Side-chain replacements in a minibinder against an Azonexus M48 peptidase domain protein

The chemical problem at this site is to cover a largely apolar surface without stranding polar groups out of water. The target, a peptidase M48 domain-containing protein from Azonexus, presents leucine, methionine and aromatic side chains among small alanines and glycines, interspersed with serines and a few charges. All structures and effects on binding described here are computed, and none is measured.

Target sequence: MKKIILATALVVLASGCTEQLRRAGITDENINAVASVAGTLNKPDTTPAEEARIGHAAASMLLGAAPLVNDQEMMQYINQLGGWLARHTGRNDINWRFGVINSSNVNAFAAPDGYVFVTKGLLRELGNESELAGVVAHEMAHVIKRHYVIAMRKKDTSGAFANLAATSARSAGVKGADLAAEPLANLAQNMYSSGLDKGDEYDADRLGVIYATRAGYDPYGLPRVINLYASKAGSSGFELLFSTHPSPQDRLQQLDKVMGERFAAYEANSVIDNAAFKRIQTRAIKLADPKR

Starting binder, 92 residues: MFEEYYKKLREKLSKKFSPKEAEEVAKEMIEIQEKLIPIMRKGMITLGQWPGMTREEAEKKFEEEALPEMEDYLKALKKALKDFEEERKKEE

Each mutant carries two replacements in the binder and is compared with the parent sequence, the best design up to that point.

1. The mutant with isoleucine in place of both Glu31 and Thr46 gives no predicted gain or loss, and is set aside. Both positions lie in the binder's second helix, where residue 31 has no steady target contact in either form. Thr46 rests on target Leu63 and Leu68, whereas isoleucine keeps Leu63 and trades Leu68 for Pro67. Exchanging one apolar neighbour for another may leave little net benefit.

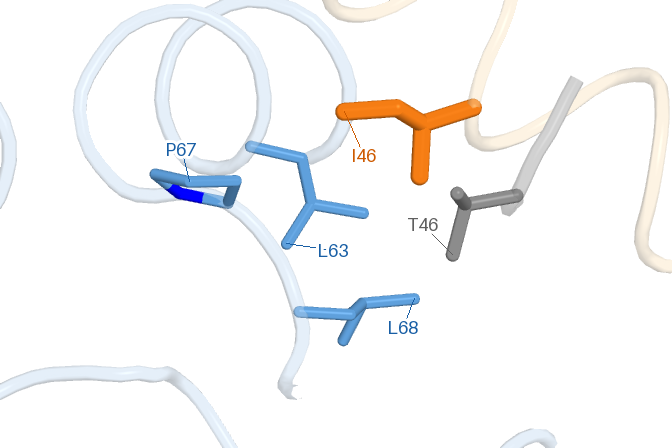
Isoleucine in place of Thr46 is shown with target Leu63, Pro67 and Leu68, the old side chain in gray, the new in orange and target residues in blue. Here and below, any dashes link polar atoms that lie close in one sampled model; a bond that most other predictions lack is treated as absent in the text.

2. Scoring isoleucine in place of Met1 and glutamate in place of Ala66 suggests essentially unchanged binding, so the parent sequence stays. The binder's first residue loses its contact with target Lys3. In the third helix, Ala66 only grazes target Leu6, while glutamate meets target Met1 in a shifted pose. These contacts with the target's N-terminus appear to count for little.

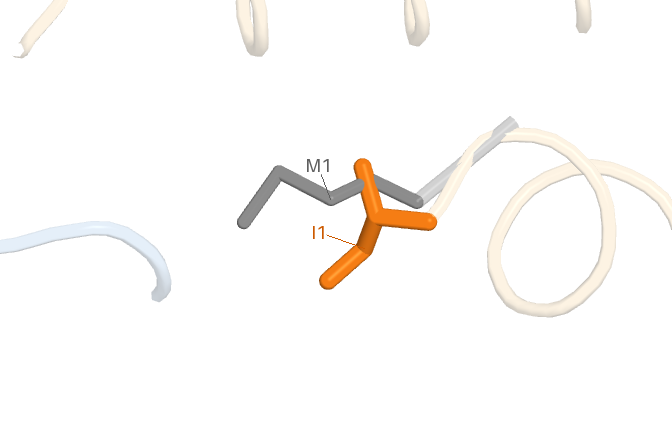
Isoleucine in place of Met1 is shown with the old binder overlaid on the new pose and no target residue near enough to draw.

3. Leucine in place of Ala66, with histidine in place of Tyr73, is expected to weaken binding greatly, and the pair is discarded. The binder shifts, leaving Leu66 without a steady partner, while His73 reaches target Leu6, which tyrosine does not. The contacts do not explain so large a loss, and neither replacement can be blamed individually.

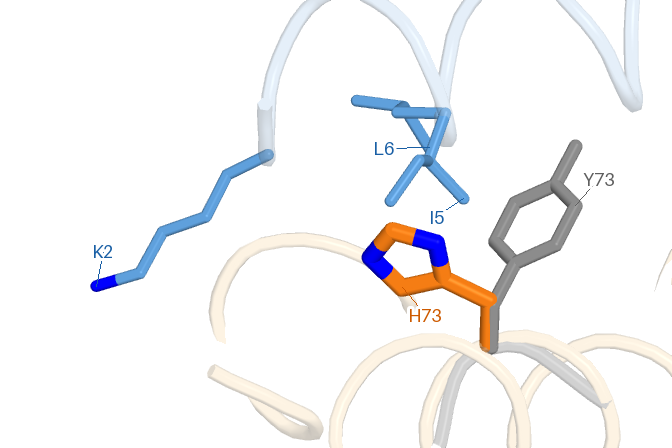
Histidine in place of Tyr73 is shown with target Lys2, Ile5 and Leu6, the old binder overlaid on the new pose.

4. The mutant with threonine in place of Ile39 and phenylalanine in place of Glu69 shows about the same predicted binding and is not retained. In the second helix, the smaller threonine keeps target Met61 and Gly64 but loses Leu187. Glu69, in the third helix, touches target Lys3 and Leu6 and hydrogen-bonds to the latter's backbone, whereas phenylalanine finds no steady contact. The pose moves, and new contacts from binder Phe17 and Val25 to target Ala24 and Leu21 may compensate.

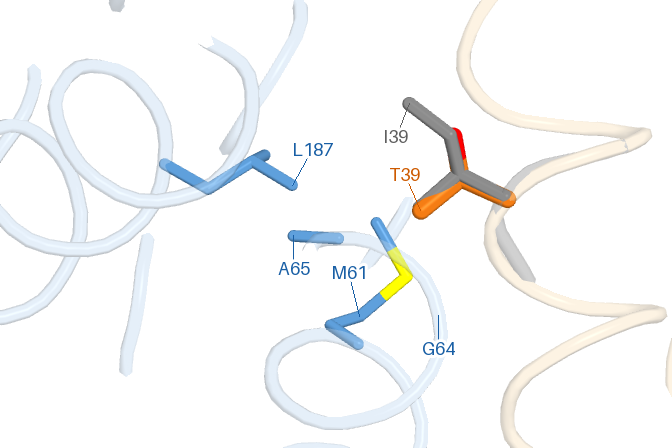
Threonine in place of Ile39 is shown with target Met61, Gly64, Ala65 and Leu187, the old binder overlaid on the new pose.

5. With glutamate in place of Lys35 and phenylalanine in place of Trp50, the mutant is predicted neither to gain nor to lose, and the parent sequence stands. Residue 35 moves from target Leu179 to Ala177. Trp50, in the second helix, spans target Leu63, Leu68, Met75 and the strand residues Arg97, Phe98, Gly99 and Phe117; the smaller ring retains only Leu68 and Met75. Phenylalanine may preserve enough apolar burial, or the shifted pose may compensate, since it adds a salt bridge from binder Lys8 to target Asp156.

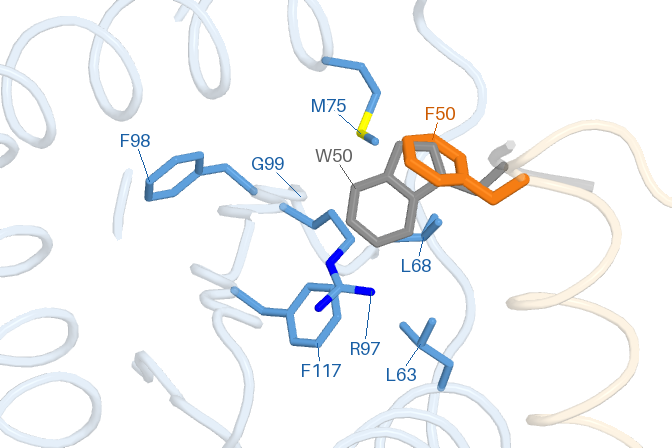
Phenylalanine in place of Trp50 is shown with target Leu63, Leu68, Met75, Arg97, Phe98, Gly99 and Phe117.

6. Scoring lysine in place of Glu31 and arginine in place of Ile39 points to similar binding, and neither is adopted. Residue 31 again has no steady partner. As the binder shifts, Arg39 keeps target Met61 and Gly64 and exchanges Leu187 for Ala65. Its aliphatic stem plausibly stands in for isoleucine while the charged tip stays in water.

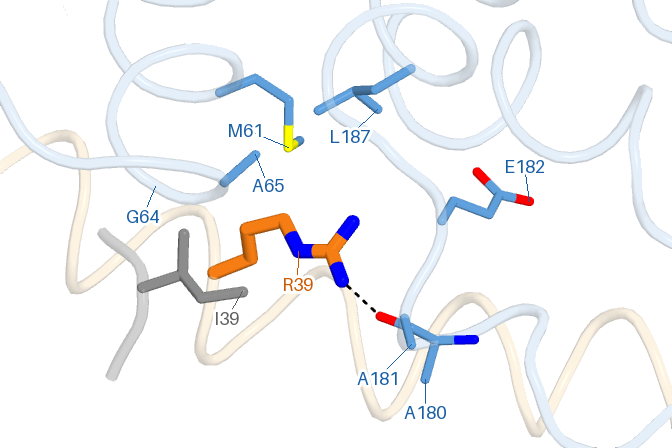
Arginine in place of Ile39 is shown with target Met61, Gly64, Ala65, Ala180, Ala181, Glu182 and Leu187.

7. Isoleucine in place of Lys12 and phenylalanine in place of Gln33 are expected to leave binding much as it is, and are not carried forward. Neither original residue contacts the target steadily. In a shifted pose, Ile12 in the first helix meets target Gly159, and Phe33 in the second meets target Phe161, while binder Trp50 loses target Leu63. The added apolar contacts bring no evident net gain.

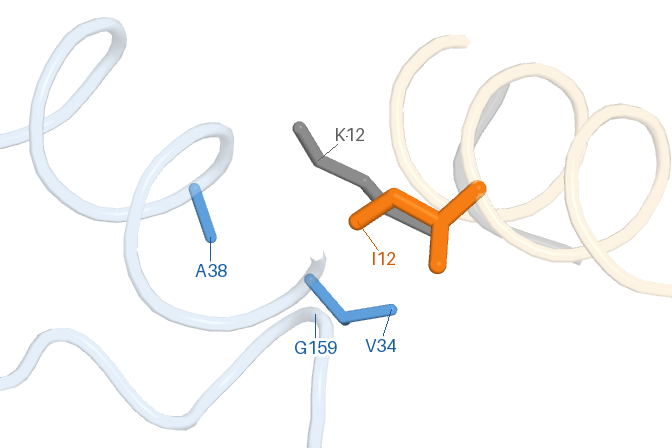
Isoleucine in place of Lys12 is shown with target Val34, Ala38 and Gly159, the old binder overlaid on the new pose.

8. The mutant with histidine in place of Lys12 and asparagine in place of Leu36 shows better predicted binding and becomes the parent sequence. Residue 12 has no steady contact before or after. In the second helix, Leu36 lies against target Met61; asparagine keeps this contact and also hydrogen-bonds to the backbone of target Ala165, which leucine's side chain cannot do. The binder shifts so that its Met40, Met44 and Ala66 gather on target Phe161, and its Glu69 leaves target Lys3 and Leu6. Enclosing that ring is a plausible source of the gain, although the two replacements are not separated.

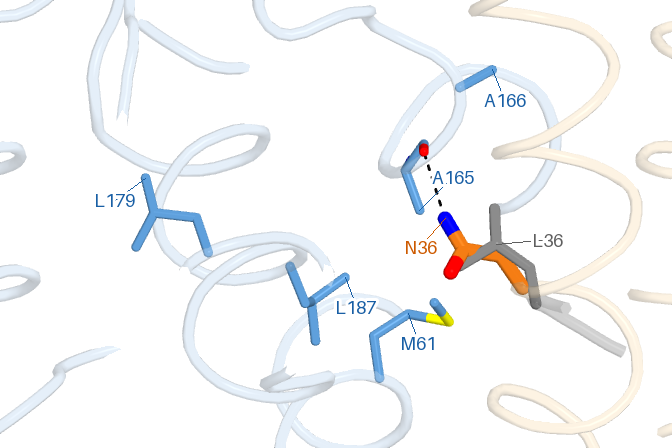
Asparagine in place of Leu36 is shown with target Met61, Ala165, Ala166, Leu179 and Leu187.

9. The mutant with phenylalanine in place of both Lys16 and Asn36 is predicted to bind far worse and is dropped. Lys16, in the first helix, hydrogen-bonds to the backbone of target Ser171, whereas Phe16 lies on target Ala33. Phe36 keeps target Met61 but forfeits the bond to Ala165. The binder also moves, pulling its Met40, Met44 and Ala66 off target Phe161. New contacts with target Asn30, Val37 and Leu41 apparently cannot make up for these losses.

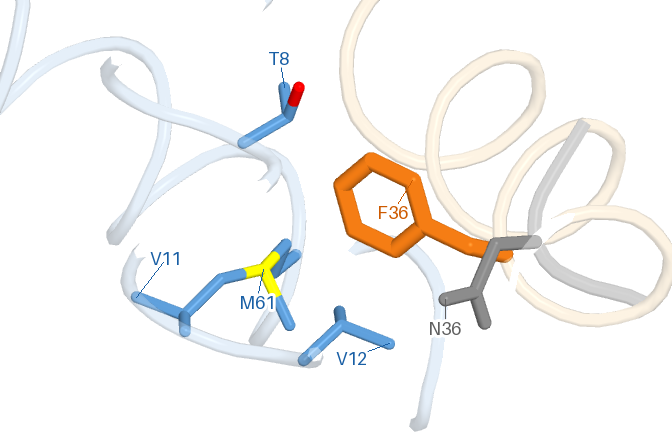
Phenylalanine in place of Asn36 is shown with target Thr8, Val11, Val12 and Met61, the old binder overlaid on the new pose.

10. Scoring valine in place of Glu28 and glutamine in place of Ile39 suggests little change in binding, and the parent sequence is kept. In the second helix, residue 28 exchanges a salt bridge with target Arg170 for apolar contact with Leu179. Gln39 leaves target Met61 and Ala65, touches Gly64 and Pro67, and hydrogen-bonds to the backbone of Leu63 and Gly64. Those bonds may offset the lost packing, but the binder adopts a different pose, which clouds the comparison.

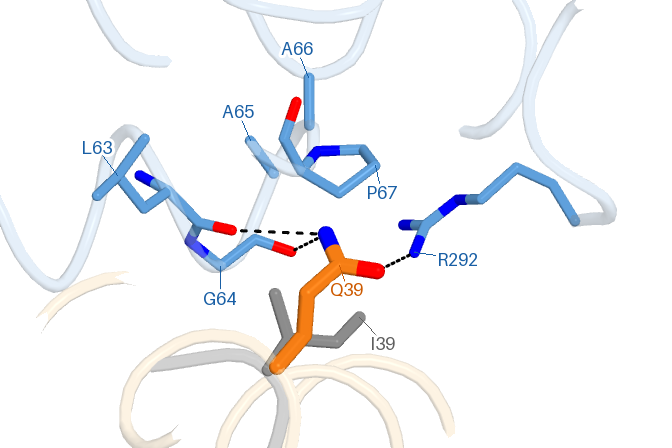
Glutamine in place of Ile39 is shown with target Leu63, Gly64, Ala65, Ala66, Pro67 and Arg292, the old binder overlaid on the new pose.

11. Glutamine in place of both Pro51 and Lys61 is expected to improve binding, and this mutant becomes the parent sequence. Pro51, at the end of the second helix, has no steady partner, whereas glutamine reaches target Arg97. In the third helix, Lys61 presses against target His56, which glutamine merely brushes; binder Met44 also leaves that histidine. The gain could reflect the new contact, a freer backbone beside binder Trp50, or the removal of a charge near target His56.

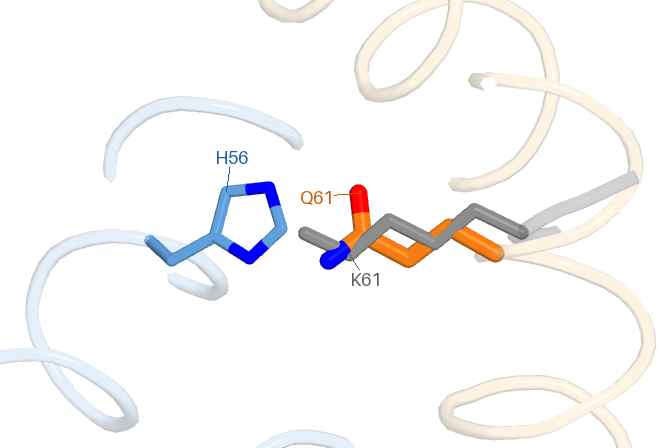
Glutamine in place of Lys61 is shown with target His56.

12. The mutant with tyrosine in place of both Leu13 and Gln61 shows essentially unchanged predicted binding and is set aside. Residue 13, in the first helix, makes no steady target contact in either form. Tyr61 restores packing against target His56, and binder Met29 gains target Ser168. Closer contact from position 61 thus appears to offer little.

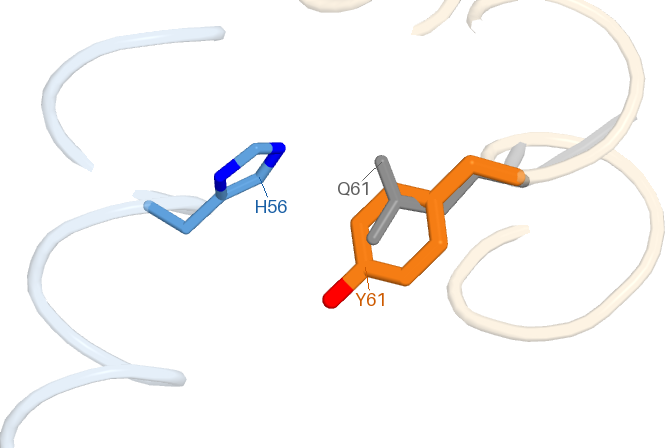
Tyrosine in place of Gln61 is shown with target His56.

13. With aspartate in place of Glu28 and glutamine in place of Trp50, the mutant is predicted to bind much worse and is rejected. Residue 28 has no steady contact in this parent sequence or in the mutant. Gln50 surrenders all of tryptophan's packing, from target Leu63 to Phe117, for a hydrogen bond to target Asn79. The pose shifts, and binder Asn36 and Ile39 lose target Met61. Removing the aromatic ring is the likelier cause, since an amide covers apolar surface poorly, but the aspartate is not tested alone.

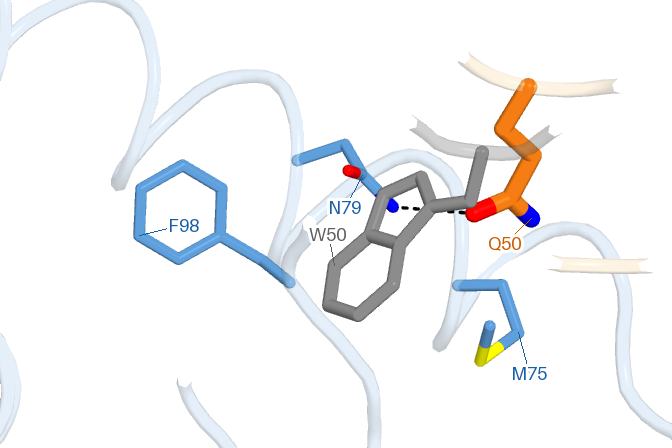
Glutamine in place of Trp50 is shown with target Met75, Asn79 and Phe98, the old binder overlaid on the new pose.

14. Scoring tyrosine in place of His12 and glutamine in place of Lys16 suggests binding is about unchanged, so the parent sequence remains. Neither first-helix position contacts the target steadily, before or after, which may explain the tolerance. Binder Ile39 and Tyr73 pick up target Leu187 and Ala165, respectively, without evident benefit.

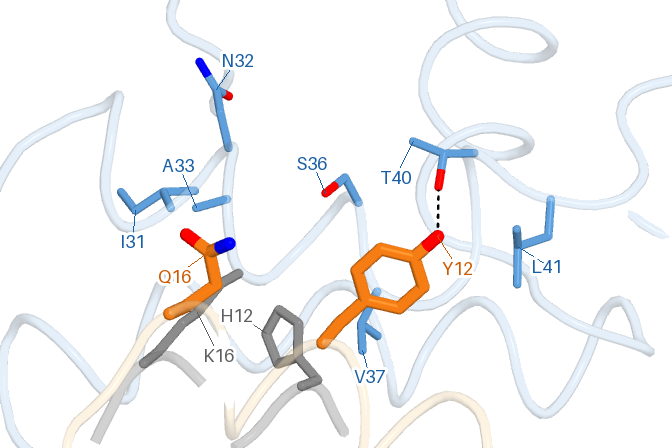
Tyrosine in place of His12 and glutamine in place of Lys16 are shown with target Ile31, Asn32, Ala33, Ser36, Val37, Thr40 and Leu41.

The best design overall is mutant 11, which differs from the starting binder by His12, Asn36, Gln51 and Gln61. It is predicted to bind far better than the start, with a confidently modelled interface.

Final binder: MFEEYYKKLREHLSKKFSPKEAEEVAKEMIEIQEKNIPIMRKGMITLGQWQGMTREEAEKQFEEEALPEMEDYLKALKKALKDFEEERKKEE

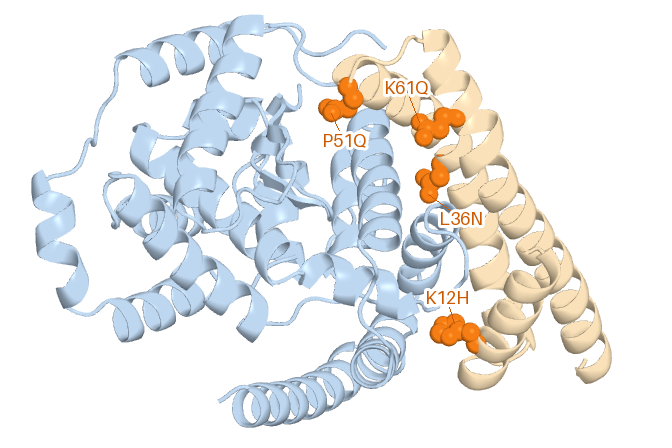
The final complex is shown with the target in pale blue, the binder in pale orange and the side chains that differ from the start as orange spheres.

The predictions favor a binder that covers two apolar regions. At the first, binder Trp50 spans the patch around target Leu68, Met75 and Phe117, while binder Leu47 lies against target His56, Leu63 and Tyr115. Position 50 appears to need an aromatic ring, with phenylalanine tolerated in the starting background. At the second, binder Met40, Met44, Ala66 and Met70 surround target Phe161, with binder Tyr73 nearby on target Ala162 and Ala166. Binder Glu69 adds a salt bridge to target Arg53 and hydrogen bonds to the backbone of Ala160 and Phe161. The case for this second group rests mainly on the modelled structure, since none of its members is replaced in the final pose.

Compact or flexible amides are favored at binder positions 36, 51 and 61, though each arrives with a second replacement. Asn36 still touches target Met61 in the final model, but its hydrogen bond to Ala165 does not persist. Position 39 accepts apolar, polar and charged side chains, and positions 12 and 31 are also permissive. The combinations to avoid are Gln50 with Asp28, Phe36 with Phe16, and Leu66 with His73. Extra hydrophobic bulk at the margins brings no predicted gain in these mutants, so the priority is to keep both apolar regions covered.